User: The target is UPF0102 protein LAN18_03290 from Acidobacteriota, or possibly one domain of it, and the design is an 86-residue minibinder.

Target: MPIFARIMFGLVDWAARKGLTDSTAPPARETAKQRARRTGVRGETYAYWYLRRQGYVMVARNFTYRGMKGEIDLVGYDGATIAFVEVKTRTTAGGAFGSPEEAVTYEKQEHLSRMARQFLREYRVGGASFRFDVLAIEAPPGQRPVVRLHKGAFAA

Starting binder: MKDLTVEELLEIVREEFPNLDKDDEEDAEELLKFLLKKMKENPNIDVIDLMGVYSEAVGGEEDYEDEEEAFEEGTELVEKILEELQ

Modelled complex:
């Protein structure tokens, strides 16, 4: 029974169209502790269902490999292309000096590329097209989440 | 309270729904209704937080059958429940 999938898709669609925009100003100023707690909430689950809503076929979450540090947040097929997706979530208001799609650092890009190559070897899909995507989520308090999917955000 | 955390909300869900049958539509809808009500009562909890709590509480498997139909039905279901909460 796909009730769970129906609910998750419904929540993604609702957030994209209506959300909880009661037009009330955000609550009183956040303390640094409260801000850290909110930014510690991962948007990975939202991103997972958002990408499925966009037609991706998801094949891995939090991919890790023994002997390598870090993880790949999400892996999915966009058609015949394997997308390795980095999820960036921001809970503070504003893209004042740039978008949430800010470039993944060169160090992070190199690490993701190493992890991706390991994924391709392990799953024996080395002949497949692949790319790196960034899914940026702005989720300020009391406002609709804004999602930007940047396909091919950086090269391997 | 203004400071309800995602972790606290998950704990509340586990206390209120200790025998949740994730494959039972009524149980799933009751949990969704409960969470949407909590979100309305706690403006600092957003849909991303709610989706995280829902997913953690049910621990469901992915299902890829006819996703376009599921997505349309999901939109209608969420809207129906929100109307019931008014």
């Amino acid at each position: 029974m796909p009730i769970f999938a129906r609910i998750m898709f419904g929540l993604v669609d609702w957030a994209a169209r209506k959300g909880l925009t009661d037009s009330t100003a955000p609550p009183a100023r956040e303390t640094a502790k409260q801000r850290a707690r909110r930014t510690g909430v991962r948007g990975e689950t939202y991103a997972y269902w958002y990408l499925r809503r966009q037609g991706y076929v998801m094949v891995a979450r939090n991919f890790t490999y023994r002997g390598m540090k870090g993880e790949i947040d999400l892996v999915g097929y966009d058609g015949a292309t394997i997308a390795f997706v980095e999820v960036k979530t921001r809970t503070t208001a504003g893209g004042a000096f740039g978008s949430p799609e800010e470039a993944v650092t060169y160090e992070k890009q190199e690490h993701l590329s190493r992890m991706a190559r390991q994924f391709l070897r392990e799953y024996r899909v080395g002949g497949a097209s692949f790319r790196f995507d960034v899914l940026a989520i702005e989720a300020p308090p009391g406002q609709r989440p804004v999602v930007r999917l940047h396909k091919g955000a950086f090269a391997a | 309270m203004k400071d309800l955390t995602v972790e606290e909300l998950l704990e509340i869900v586990r206390e209120e729904f200790p025998n949740l049958d994730k494959d039972d539509e009524e149980d799933a809808e009751e949990l969704l209704k409960f969470l949407l009500k909590k979100m309305k009562e706690n403006p600092n909890i957003d849909v991303i937080d709610l989706m995280g709590v829902y997913s953690e509480a049910v621990g469901g498997e992915e299902d890829y059958e006819d996703e376009e139909e599921a997505f349309e039905e999901g939109t209608e279901l969420v809207e129906k429940i929100l109307e019931e909460l008014q």

What is the site like?

Reply: It centers on the target's first helix, where hydrophobic F4, I7, M8, F9, L11 and W14 lie near charged R6, D13 and R17. Target W49, R52 and R53 adjoin them. The binder starts with helices 2, 3 and 4 against this surface. All structures and outcomes here are computed, with binding judged from predicted complexes rather than measured.

User: What happens with N44→S and E61→Q in the binder's loops, plus F71→W in helix 4?

Reply: The variant ranks worse, so the start remains the working design. Binder F71 rests against target F9, D13 and R53, while the loop residues only graze the target. Tryptophan may crowd that spot, but the variant has no reliable pose and the mutations cannot be separated.

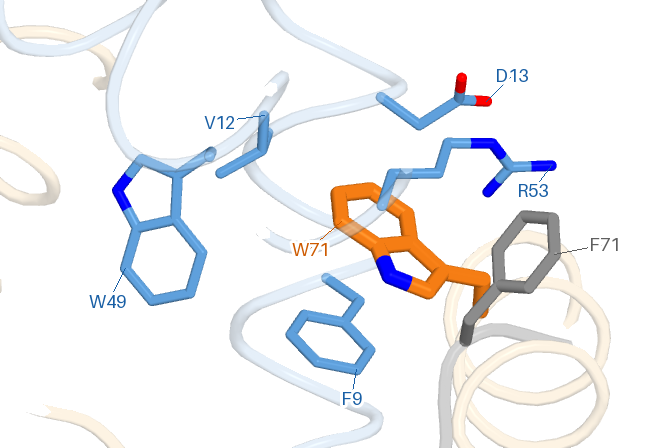
Binder F71→W near target F9, D13 and R53, with the old side chain gray, the new one orange and target residues blue. Throughout, dashed lines are the polar contacts of just the one model drawn; the text follows the consensus of the predictions, so the two can differ.

User: What about V58→I in helix 3 with F71→L?

Reply: This pair is predicted to diminish binding and is dropped. Binder V58 touches target F4, and isoleucine adds bulk there, while leucine removes the ring beside target F9. Either could matter, as the placement is too uncertain to show new contacts.

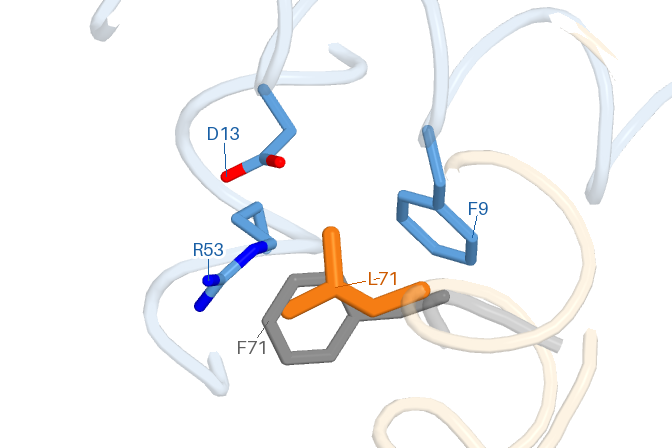
Binder F71→L, laid onto the earlier pose, with target F9, D13 and R53.

User: And K2→M, A28→V and F71→V?

Reply: The modelled interaction gets much weaker, and none is kept. Binder K2 has no steady contact, but A28 in helix 2 sits against target I3, where a branched side chain might not fit. Valine also shortens position 71. With no dependable pose, these remain guesses.

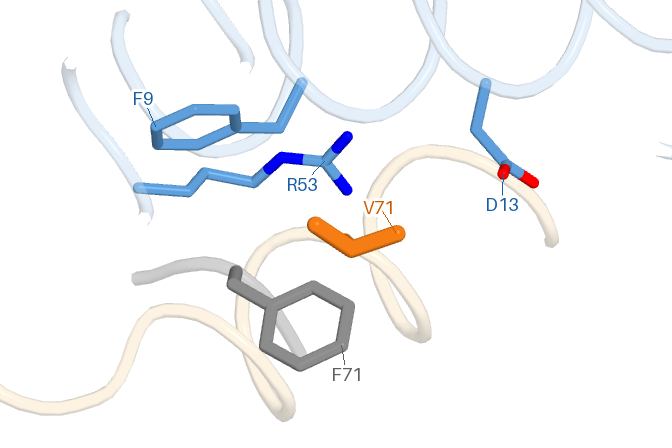
Binder F71→V beside target F9, D13 and R53.

User: How does V6→F in helix 1 fare?

Reply: It ranks far better and becomes the working design. The valine has no steady partner, whereas the phenylalanine lies against target R38 and V41. An aromatic ring suits both valine and the flat end of an arginine. Nearby, binder D3 gains a backbone hydrogen bond to target R29, and binder T5 meets target P27 and R29. Some contacts elsewhere go, including binder S55 with target F4, but anchoring helix 1 apparently outweighs them.

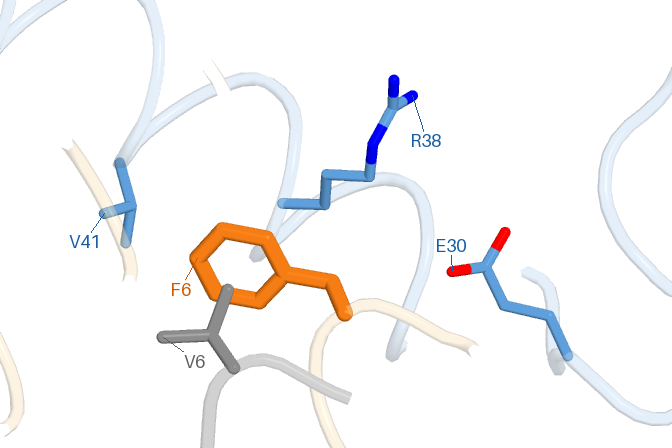
Binder V6→F with target E30, R38 and V41.

User: What does E8→L do in the same helix?

Reply: It makes a much poorer predicted binder, so E8 stays. The glutamate lies along target R29 and forms a salt bridge with it. Leucine cannot pair with that charge, and no convincing pose remains, which suggests the bridge helps hold this end of the binder.

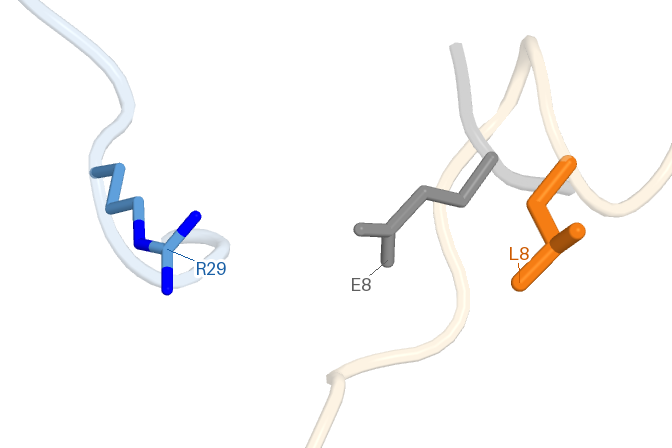
Binder E8→L beside target R29.

User: Suppose F6→W is combined with the loop mutation D24→E?

Reply: Predicted binding falls sharply, and both are discarded. The binder adopts a different pose, in which W6 has no steady contact in place of the packing on target R38 and V41. Position 24 only brushes target I3 either way. The larger ring is the likelier cause, though it is not tested alone.

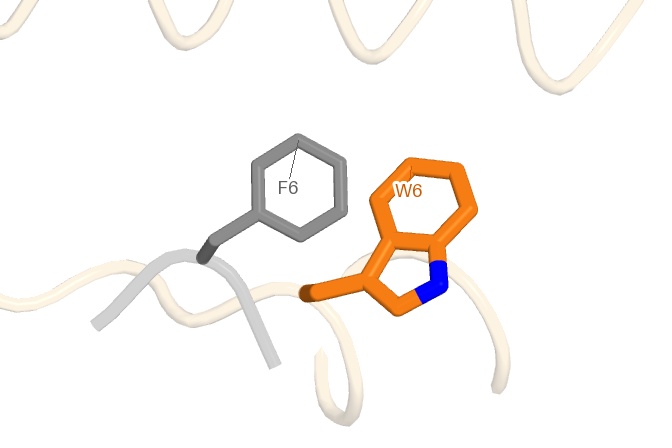
Binder F6→W, with the old binder laid onto the new pose and no target residue close enough to draw.

User: How about M51→V in helix 3?

Reply: The design ranks far worse, so methionine is retained. Binder M51 reaches among target M8, L11, V12, Y46 and W49. A short, branched valine probably cannot fill the space that the long, flexible chain occupies, and the variant has no trustworthy pose.

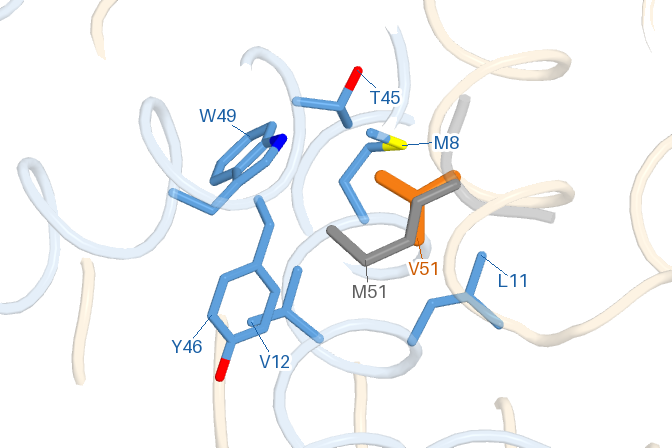
Binder M51→V among target M8, L11, V12, Y46 and W49.

User: What comes of T5→A and D46→N in loops, with A70→S in helix 4?

Reply: The modelled interaction gets weaker, leaving the working design as it is. Alanine gives up the threonine's contacts with target P27, R29 and E30. Neutral N46 hydrogen-bonds to the backbone of target G19 but loses the salt bridge to target R42. Binder S70 still touches target F9. The bridges from binder E7 and D49 to target R37 and R38 also vanish, so lost charge pairing may contribute.

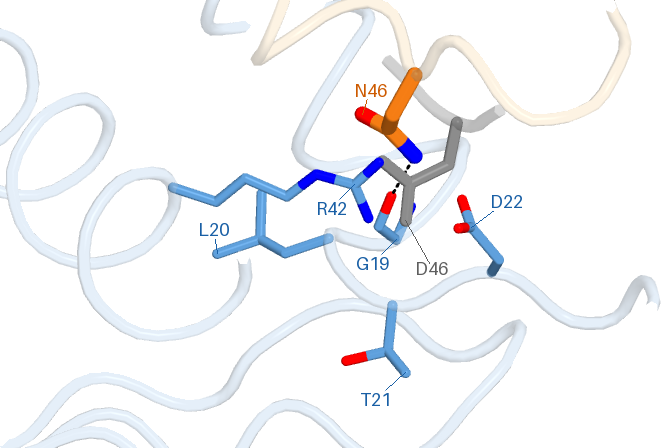
Binder D46→N with target G19, L20 and R42.

User: Does E25→D in helix 2 matter?

Reply: It ranks about the same and is not adopted. The shorter aspartate still touches target I3 but loses the salt bridge to target R6. Either that bridge adds little, or new contacts, such as binder E29 with target I3, compensate.

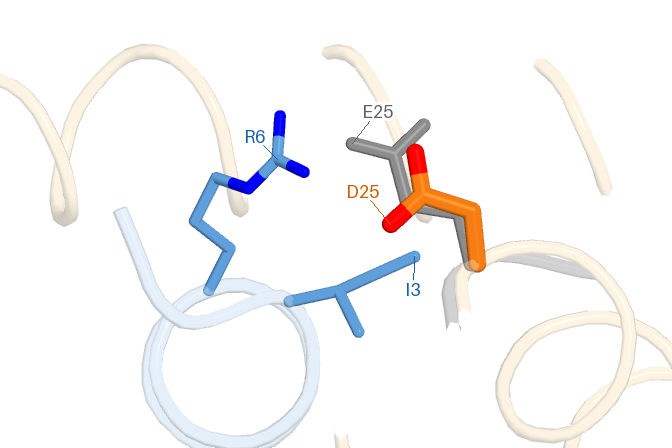
Binder E25→D beside target I3 and R6.

User: What about L36→F in helix 2 and Y54→V in helix 3?

Reply: Together they are predicted to boost binding, and both join the working design. Position 36 shifts from target W14 to L11. Position 54 keeps target F4 and trades I7 for M8. Binder S55 also gains a hydrogen bond to target R61, and binder V78 meets target W14, although M39 and L50 of the binder lose contacts. The hydrophobic face may fit better this way, but neither mutation can be credited alone.

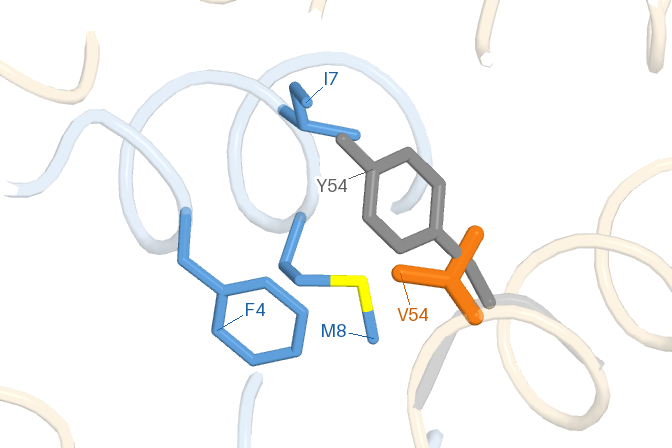
Binder Y54→V with target F4, I7 and M8.

User: And the loop mutation E65→R with A70→Y?

Reply: That is a far poorer predicted binder, and it is set aside. Position 65 is marginal to the interface before and after. Tyrosine extends position 70 from target F9 to P2 and R6, but binder E25 loses its bridge to R6, and binder Y64 loses its hold on target V57 and M58. The bulky ring may displace its neighbors, or the new positive charge may suit this arginine-rich target poorly.

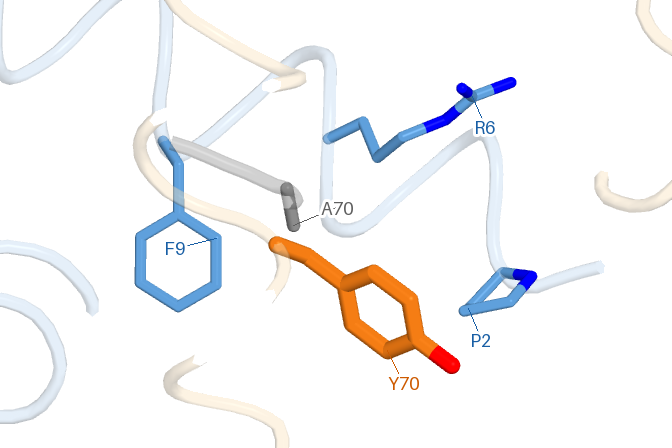
Binder A70→Y against target P2, R6 and F9.

User: What does F71→I do by itself?

Reply: The modelled interaction is essentially unchanged, and F71 stays. Isoleucine keeps target F9 and R53 but lets go of D13, to which binder T75 now hydrogen-bonds. The ring therefore seems dispensable in this design, a caution against blaming position 71 for the earlier combined steps.

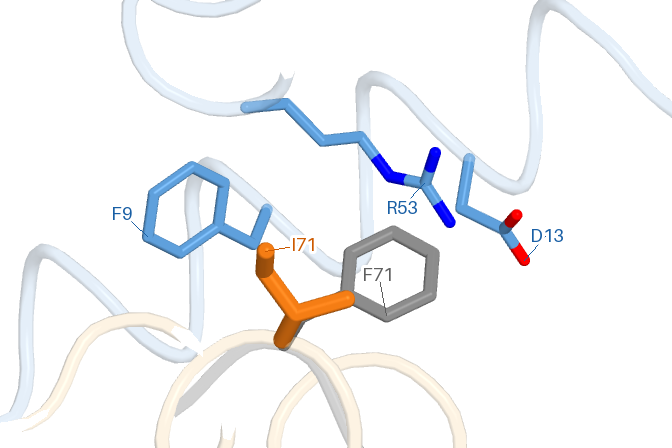
Binder F71→I with target F9, D13 and R53.

User: How do D24→L and N44→Q fare with V78→Y in helix 4?

Reply: They rank far worse, and none carries forward. The loop residues hardly reach the target, whereas binder V78 fits against target G10 and W14. Glycine lets a helix approach closely, so tyrosine may be too large, but no reliable pose supports that inference.

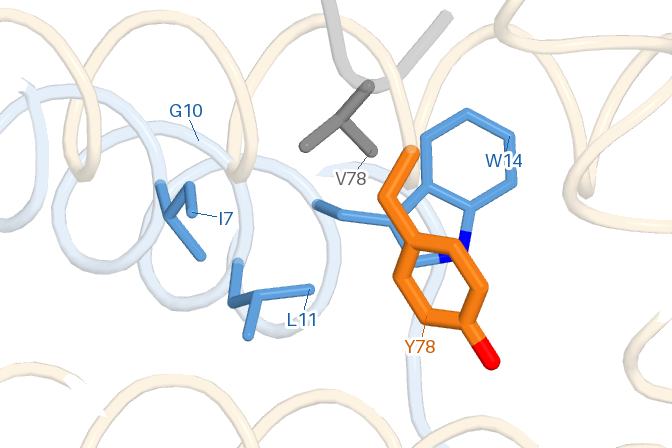
Binder V78→Y, laid onto the earlier pose, near target G10 and W14.

User: And N44→Q alone?

Reply: Predicted binding holds level, so the working design keeps N44. The longer glutamine turns a glancing contact with target P27 into packing, while binder V78 loses target W14. This points to D24→L or V78→Y as the likelier trouble in the previous step.

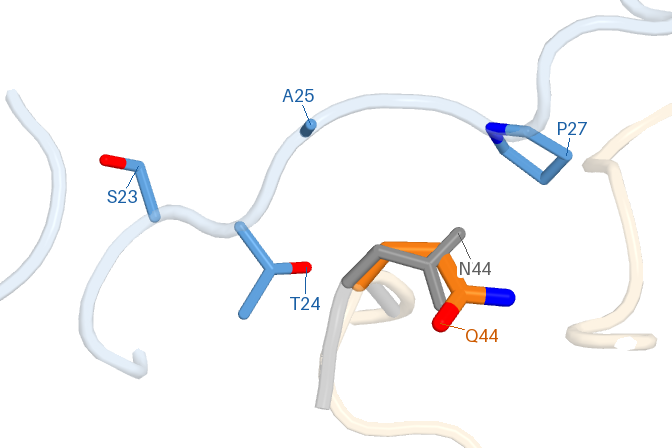
Binder N44→Q beside target S23, T24, A25 and P27.

User: What happens with E25→H, E62→T and A70→V?

Reply: The modelled interaction weakens greatly, and all are dropped. Originally binder E25 pairs with target R6, E62 touches target F4, and A70 touches target F9. The mutations remove negative charge and add bulk at position 70, but the pose is too uncertain to say which matters.

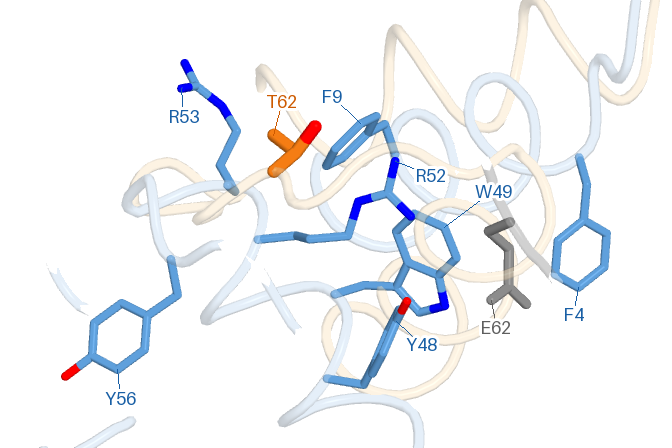
Binder E62→T, laid onto the earlier pose, near target F4, Y48, W49 and R52.

User: What about the loop mutation D63→E with F71→Q and I81→V in helix 4?

Reply: The variant ranks better and becomes the working design. Binder E63 keeps the backbone hydrogen bond to target R52, and position 81 has no steady contact either way. Glutamine keeps target F9 and R53, while binder T75 switches from packing on target D13 to hydrogen-bonding with it. A polar side chain may suit this charged edge, but isoleucine produces the same switch with no gain, so the contacts do not explain the improvement.

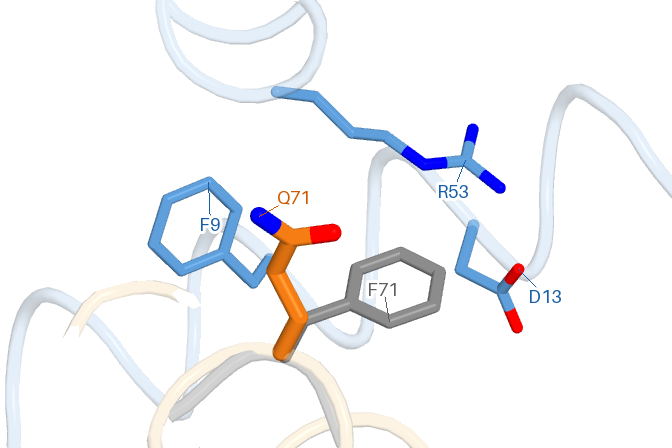
Binder F71→Q with target F9, D13 and R53.

User: Which design is best overall?

Reply: The one carrying V6→F, L36→F, Y54→V, D63→E, F71→Q and I81→V. It ranks far better than the start and has a confidently predicted interface.

Final binder: MKDLTFEELLEIVREEFPNLDKDDEEDAEELLKFLFKKMKENPNIDVIDLMGVVSEAVGGEEEYEDEEEAQEEGTELVEKVLEELQ

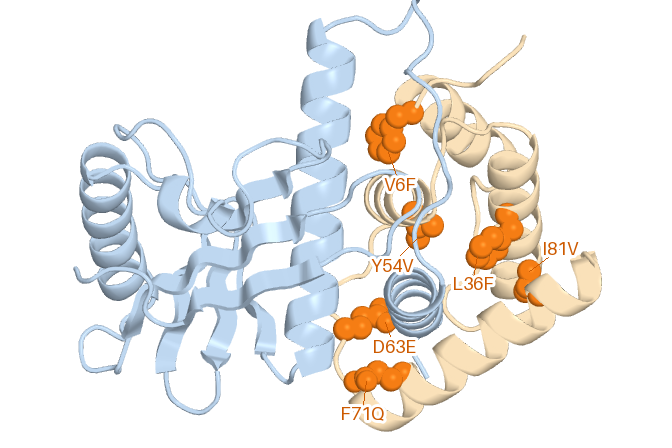
The final complex, with the target pale blue, the binder pale orange and side chains that differ from the start as orange spheres.

User: So what does this target want from a binder?

Reply: The predictions favor hydrophobic cover for the target's first helix: a long methionine at binder position 51, with F36 and V54 as a pair and V78 against target G10 and W14. They also favor phenylalanine at binder position 6, against target R38 and V41. Acidic side chains meet the surrounding arginines, most clearly binder E8 with target R29, and probably binder E7, D46 and D49 with target R37, R42 and R38. Binder position 71 accepts isoleucine or, alongside other mutations, glutamine.

The clearest things to avoid are valine at binder position 51 and leucine in place of E8. Tryptophan at 6, anything larger than alanine at 70 and tyrosine at 78 also look unfavorable, though that evidence comes only from combined mutations.